# A nanobody against DsrE, one side chain at a time

The target is the sulfur reduction protein DsrE from Nitrospirota, or possibly one domain of it.

Target sequence: MSRYLVVASRDIAEYKGGDSLFDLSESLGKNQGNVFLFLVENGVLCARENSHFSSRMTDLASVGIQILADDVSCRARGIRRLTPGVHFSGMDELADAIGLGFDNIYWY

Starting nanobody: QWQLVESGGGLVQAGGSLRLSCTASGRTISNDVMGWYRQTAGNEREWVASIIDGGLTRYADSVKGRFTISRDNAKNTVYLQMNSLKPEDTAVYYCAAGEQISPALDYGEDDVSWGQGTPVTVSS

Predicted complex (target, then binder):
């Protein structure tokens, strides 16, 4: 089983490429992959409970994509609750996961 | 009504090992973040380790390399393998479950389900 990491650091509401992050993650997950979507810095903003993107993120989780949001980034932005299906994680956990290896890493 | 029940605590000499178990009854834990916390008298509970549904693990710096968290969803159980134990590891260990557990965030009591705790004593 291929392992894919997608890292997003920018607020997808603020740039034209935002939907492509979700489309890539979905395509990787549906086609052959165990996908981790890791949200850091401003990338965590879309994961807020009841955000504009909540239903899209719930759909991604329902097809098995592991969606993780950096908890320090969330705390810094006043985010205490995430969309159902999204879990808190951390930067040291991201670093450890990269050390275990992925077939591809995509940076947004 | 559902519960988290810890077991496996006890007395062990420094350098020894223990394996803690936490079994849920009354619902499945497969969608939860599962974790272990510990508490000494007069202090707040300290986060020790967490594991998500996909198997990604996190550890407090004080236990990294010595403790391993794992889960068996078929048995509705999470484990904490504690190796190279130190007297500083002496505490009551609590199992925790919630969809959105994090050591960086403060939680209200309604956000996390807790077990009753299992005491661990590490003698020097």
């Amino acid at each position: 089983m291929s392992r894919y990491l997608v890292v997003a650091s920018r607020d997808i509401a603020e740039y034209k490429g935002g939907d492509s992050l979700f489309d890539l993650s979905e395509s990787l997950g549906k086609n052959q992959g165990n996908v981790f979507l890791f949200l850091v810095e401003n990338g965590v903003l879309c994961a807020r409970e009841n955000s504009h993107f909540s239903s899209r993120m719930t759909d991604l989780a329902s097809v098995g994509i592991q969606i993780l949001a950096d908890d320090v980034s969330c705390r810094a932005r006043g985010i205490r609750r995430l969309t159902p299906g999204v879990h808190f994680s951390g930067m040291d956990e991201l670093a450890d996961a990269i050390g275990l290896g992925f077939d591809n890493i995509y940076w947004y | 009504q559902w519960q988290l029940v810890e077991s496996g605590g006890g007395l062990v000499q420094a350098g020894g090992s223990l394996r803690l178990s936490c079994t849920a009854s009354g619902r499945t834990i497969s969608n939860d973040v599962m974790g272990w916390y510990r508490q000494t008298a007069g202090n707040e509970r300290e986060w020790v380790a967490s594991i998500i549904d996909g198997g990604l693990t996190r550890y407090a710096d004080s236990v990294k390399g010595r403790f391993t968290i794992s889960r068996d969803n078929a048995k509705n159980t999470v484990y904490l393998q504690m190796n190279s134990l130190k007297p500083e590891d002496t505490a009551v260990y609590y199992c925790a479950a919630g969809e959105q557990i994090s050591p960086a965030l403060d939680y209200g009591e309604d956000d996390v389900s807790w077990g009753q705790g299992t005491p661990v004593t590490v003698s020097s």

The site on DsrE spans strand residues such as Leu68, His87 and Phe88, helical residues including Asp71 and Arg75, and the loop from Ile79 to Pro84. Numbering is sequential along each chain, with no antibody scheme. Nothing here is measured: structures and binding effects alike are computational predictions.

## CDR2 and CDR3 across the site

Problem: What does p.Ile52Thr, in the nanobody's CDR2, do to the starting design?

Solution: Predicted affinity holds about level, so the start remains the working design. Isoleucine rests against target Leu68, whereas the smaller, more polar threonine meets target His87. Other contacts form and break, apparently to no net benefit.

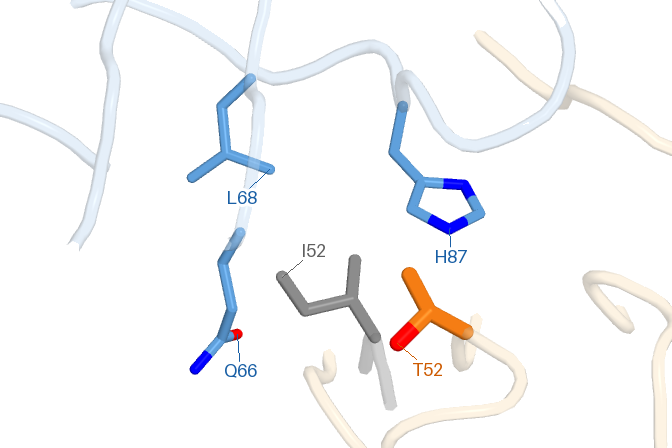
The p.Ile52Thr substitution, with the old side chain gray, the new one orange, and target Gln66, Leu68 and His87 blue. These views use one predicted model apiece and draw its polar contacts as dashes; only those that persist from model to model count as bonds in the text.

Problem: How does p.Ser102His fare in CDR3?

Solution: Predicted affinity falls, and serine stays. It hydrogen-bonds to target Asp71 and fits against both Asp71 and Phe88. Histidine cannot be placed reliably; its ring may be too large for this spot.

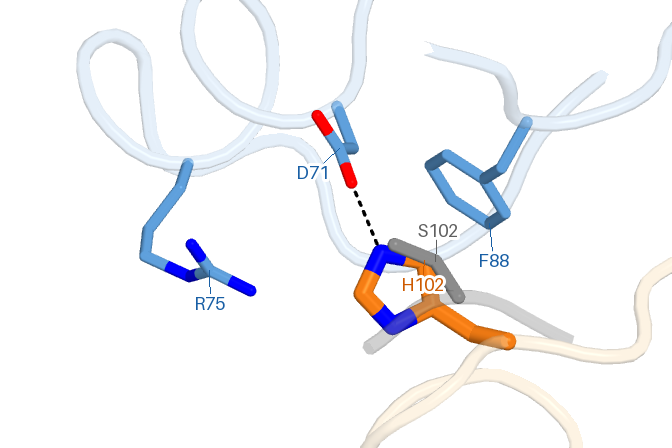
Close-up of p.Ser102His with target Asp71, Arg75 and Phe88.

Problem: What follows when p.Gly54Asn adds a side chain to CDR2?

Solution: There is little change in predicted affinity, so the variant is set aside. Glycine only grazes target Gln66, while asparagine hydrogen-bonds to it. Nanobody Val33 and Glu99 lose their contacts with target His87, perhaps cancelling the gain.

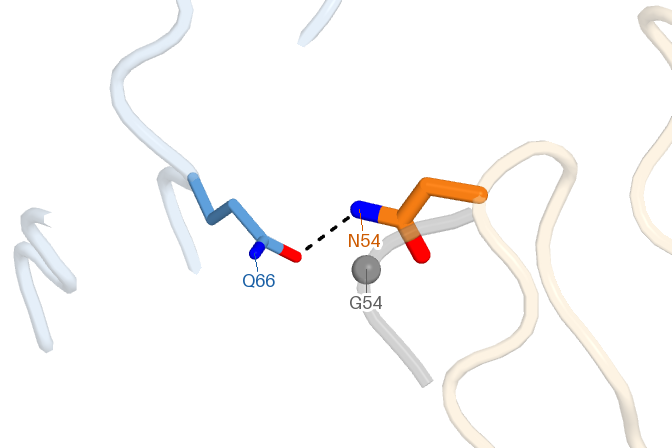
Target Gln66 beside p.Gly54Asn.

Problem: What comes of trading an amide for a thioether in CDR3, with p.Gln100Met?

Solution: Predicted affinity falls. Glutamine lies against target Leu82 and Phe88 and hydrogen-bonds to the Leu82 backbone. Methionine, whose placement is uncertain, is poorly equipped for that bond, a plausible cause of the loss. Glutamine remains.

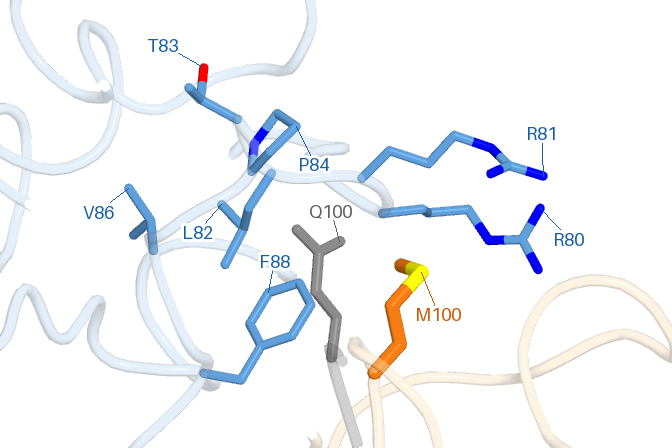
Close-up of p.Gln100Met with target residues including Leu82, Thr83 and Phe88.

Problem: And if p.Asp106Leu removes a charge from CDR3?

Solution: The variant falls in predicted affinity and is dropped. Aspartate hydrogen-bonds to target Arg80 through its backbone. Leucine has the same backbone atoms but no dependable modelled position, so the contacts leave the cause open.

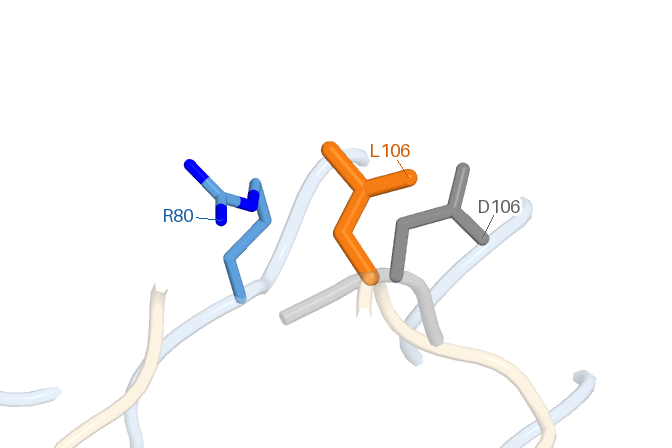
Target Arg80 beside p.Asp106Leu.

## Nanobody positions 107, 56 and 105

Problem: Does enlarging a CDR3 ring with p.Tyr107Trp matter?

Solution: Yes, predicted affinity rises, and this variant becomes the working design. Neither tyrosine nor tryptophan touches the target consistently at this stage, so direct contacts do not explain the gain.

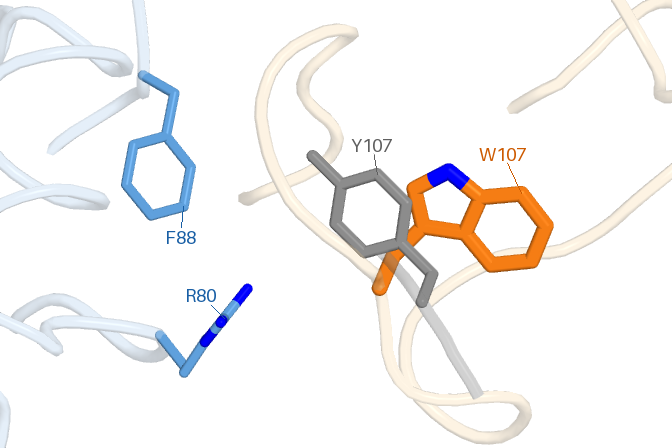
Close-up of p.Tyr107Trp with target Arg80 and Phe88.

Problem: What happens when p.Leu56Asn makes CDR2 more polar?

Solution: Predicted affinity falls, so leucine stays. Its packing against target Phe36 and Glu93 gives way to hydrogen bonds with Gln66 and Glu93. Polar groups must shed water to form such bonds, which may make them poor compensation for lost hydrophobic contact.

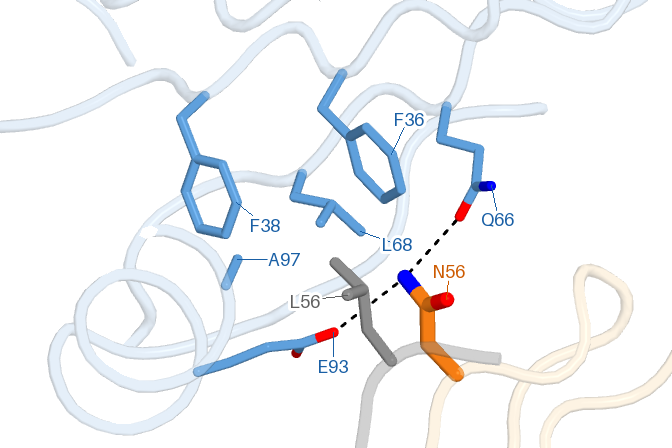
The p.Leu56Asn substitution among target residues including Phe36, Gln66, Leu68 and Glu93.

Problem: How does CDR3 respond to p.Leu105Tyr?

Solution: Predicted affinity rises, and Tyr105 joins Trp107 in the working design. Leucine contacts target Arg75 and Phe88. Tyrosine keeps both, reaches Ile79 and Arg80, and hydrogen-bonds to the backbones of Arg75 and Ile79. Its broad ring probably fills the space better. Nanobody Trp107 also now leans on target Arg80.

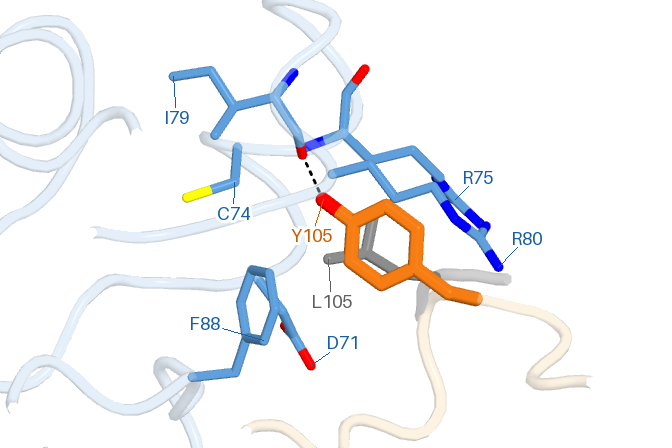
Close-up of p.Leu105Tyr with target residues including Arg75, Ile79, Arg80 and Phe88.

Problem: What about a positive charge at the same position, p.Tyr105Arg?

Solution: Predicted affinity falls sharply, and tyrosine is retained. Its packing and hydrogen bonds vanish, leaving an arginine that merely brushes target Arg75. Repulsion from target Arg75 and Arg80 may compound the loss of the ring.

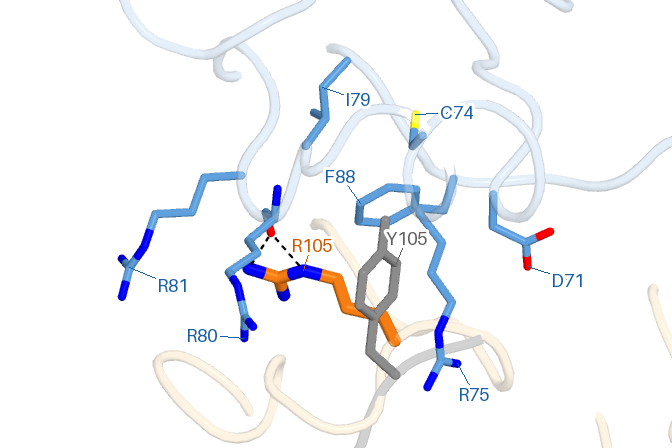
The p.Tyr105Arg substitution among target residues including Arg75, Arg80 and Phe88.

## Around target His87 and Phe88

Problem: With Tyr105 and Trp107 in the nanobody, what does p.Ile52Thr do in CDR2?

Solution: This time predicted affinity rises, and Thr52 enters the working design. Both side chains sit against target His87, so the contacts offer no explanation. A substitution that is neutral in one background can evidently be favored in another.

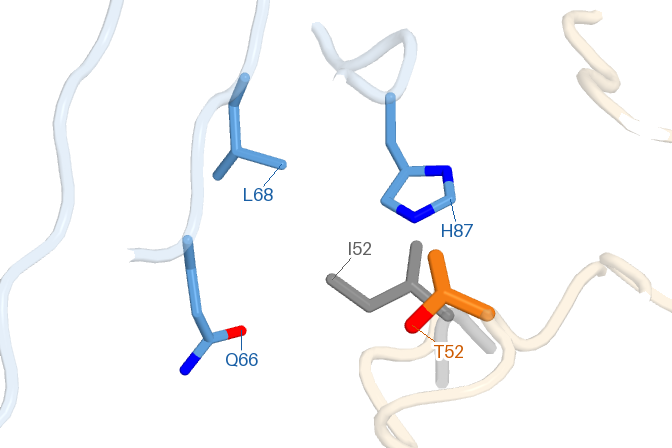
Close-up of p.Ile52Thr with target Gln66, Leu68 and His87.

Problem: What is the effect of removing a CDR3 hydroxyl with p.Tyr105Phe?

Solution: Predicted affinity is essentially unchanged, and the working design keeps tyrosine. Phenylalanine loses the hydrogen bonds but preserves packing with target Arg75, Ile79, Arg80 and Phe88, and adds Cys74. This suggests that the ring matters more than the hydroxyl.

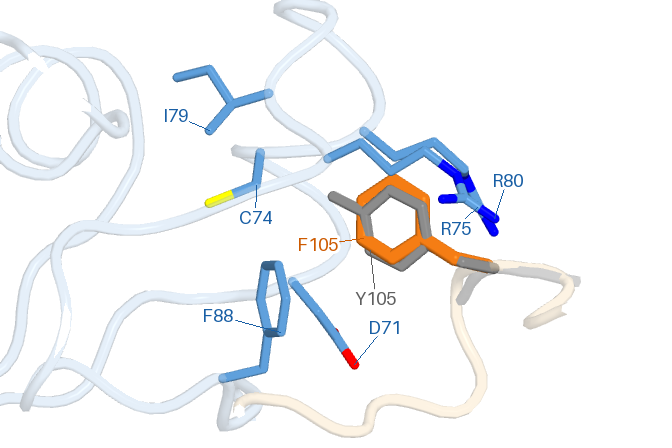
The p.Tyr105Phe substitution among target residues including Cys74, Arg75, Ile79 and Phe88.

Problem: Two residues along, how does p.Trp107Val compare?

Solution: Predicted affinity falls, so tryptophan stays. By now it lies against target Arg80 and Phe88, whereas valine, probably too short, makes no lasting contact. Target Arg80 also loses its hydrogen bond to nanobody Asp106 and its salt bridge to nanobody Asp111.

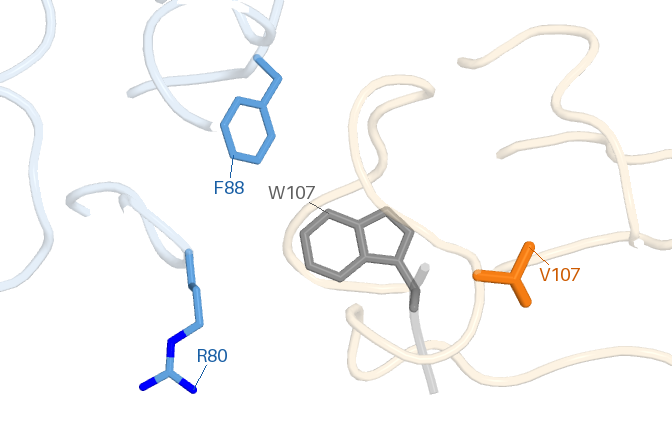
Target Arg80 and Phe88 beside p.Trp107Val.

Problem: What if p.Tyr105Leu restores the starting residue in CDR3?

Solution: A steep fall in predicted affinity rules the variant out. Leucine finds no well-defined position where tyrosine spans target Arg75, Ile79, Arg80 and Phe88. Hydrophobic character alone seems insufficient without an aromatic ring.

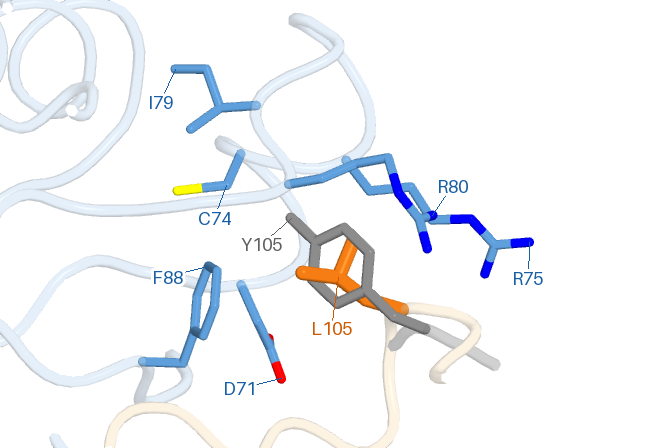
Close-up of p.Tyr105Leu with target residues including Arg75, Ile79, Arg80 and Phe88.

## Nanobody positions 53, 103 and 100

Problem: What does reversing a CDR2 charge with p.Asp53Arg bring?

Solution: Predicted affinity falls a long way, and aspartate remains. It hydrogen-bonds to target His87, which arginine scarcely contacts. A short hydrogen-bond acceptor appears to suit this histidine better than a long, positive donor.

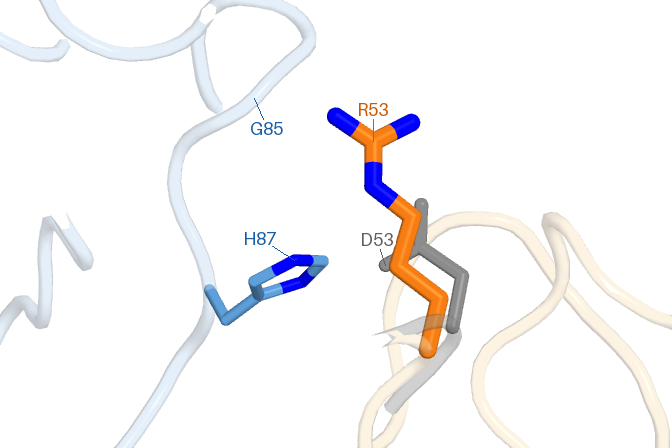
Target Gly85 and His87 beside p.Asp53Arg.

Problem: How does arginine fare in CDR3, as p.Pro103Arg?

Solution: Predicted affinity falls heavily, so proline is kept. It makes only glancing contact with target Asp71, and the position of arginine is uncertain. Proline restricts the backbone, so its role may be to shape the loop for its neighbors.

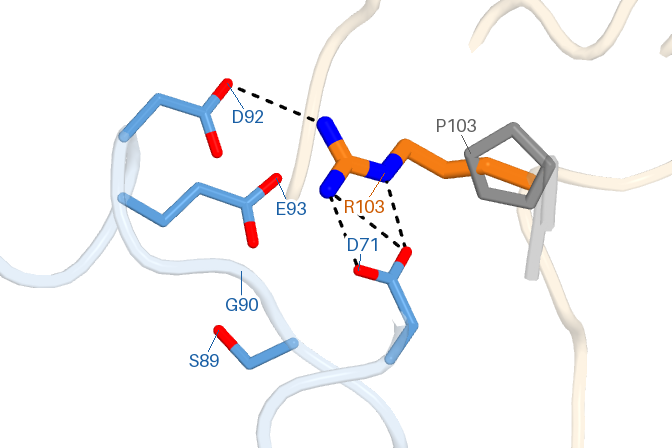
The p.Pro103Arg substitution among target residues including Asp71, Asp92 and Glu93.

Problem: What happens when p.Gln100Glu turns a CDR3 amide into an acid?

Solution: Predicted affinity hardly moves, and glutamine stays. Glutamate retains the packing with target Leu82 and Phe88, exchanging the Leu82 backbone hydrogen bond for bonds to His87 and the Phe88 backbone. Taken with the methionine variant, this suggests that hydrogen bonding matters here, though the partner can vary.

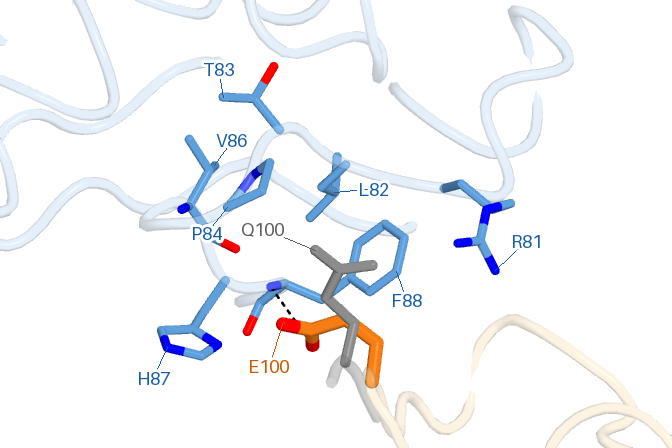
Close-up of p.Gln100Glu with target residues including Leu82, His87 and Phe88.

## The whole interface

The best design overall carries p.Ile52Thr, p.Leu105Tyr and p.Tyr107Trp. Its predicted affinity is far above that of the start, and its interface is modelled with moderate confidence.

Final nanobody: QWQLVESGGGLVQAGGSLRLSCTASGRTISNDVMGWYRQTAGNEREWVASITDGGLTRYADSVKGRFTISRDNAKNTVYLQMNSLKPEDTAVYYCAAGEQISPAYDWGEDDVSWGQGTPVTVSS

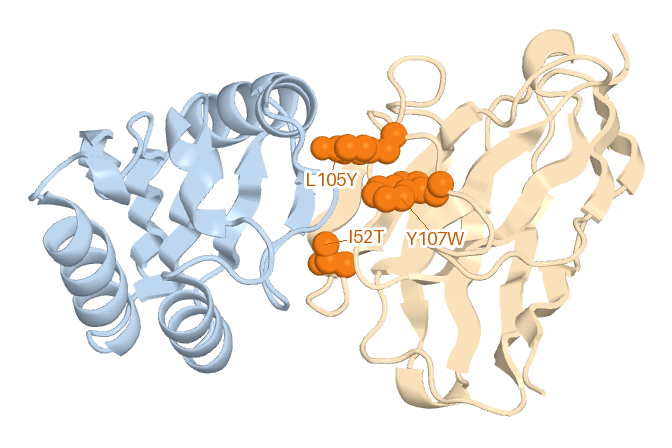
The final complex, with the target pale blue, the nanobody pale orange, and side chains that differ from the start as orange spheres.

What does DsrE want from a binder? In CDR3, the predictions favor tyrosine or phenylalanine at 105 and tryptophan at 107, both set against target Arg80 and Phe88. Around them, they favor glutamine or glutamate at 100, a small serine at 102 facing target Asp71, proline at 103 and aspartate at 106.

In CDR2, they favor hydrophobic Leu56, Asp53 as a partner for target His87, and Thr52 once Tyr105 and Trp107 are present. Nanobody Arg58 forms modelled salt bridges with target Asp71 and Glu93, as does nanobody Asp111 with target Arg80, although no variant tests either position.

The predictions argue against arginine at nanobody positions 53, 103 or 105, histidine at 102, and asparagine at 56. They also disfavor nonpolar replacements such as methionine at 100 or leucine at 106, and smaller aliphatic side chains in place of the rings at 105 and 107.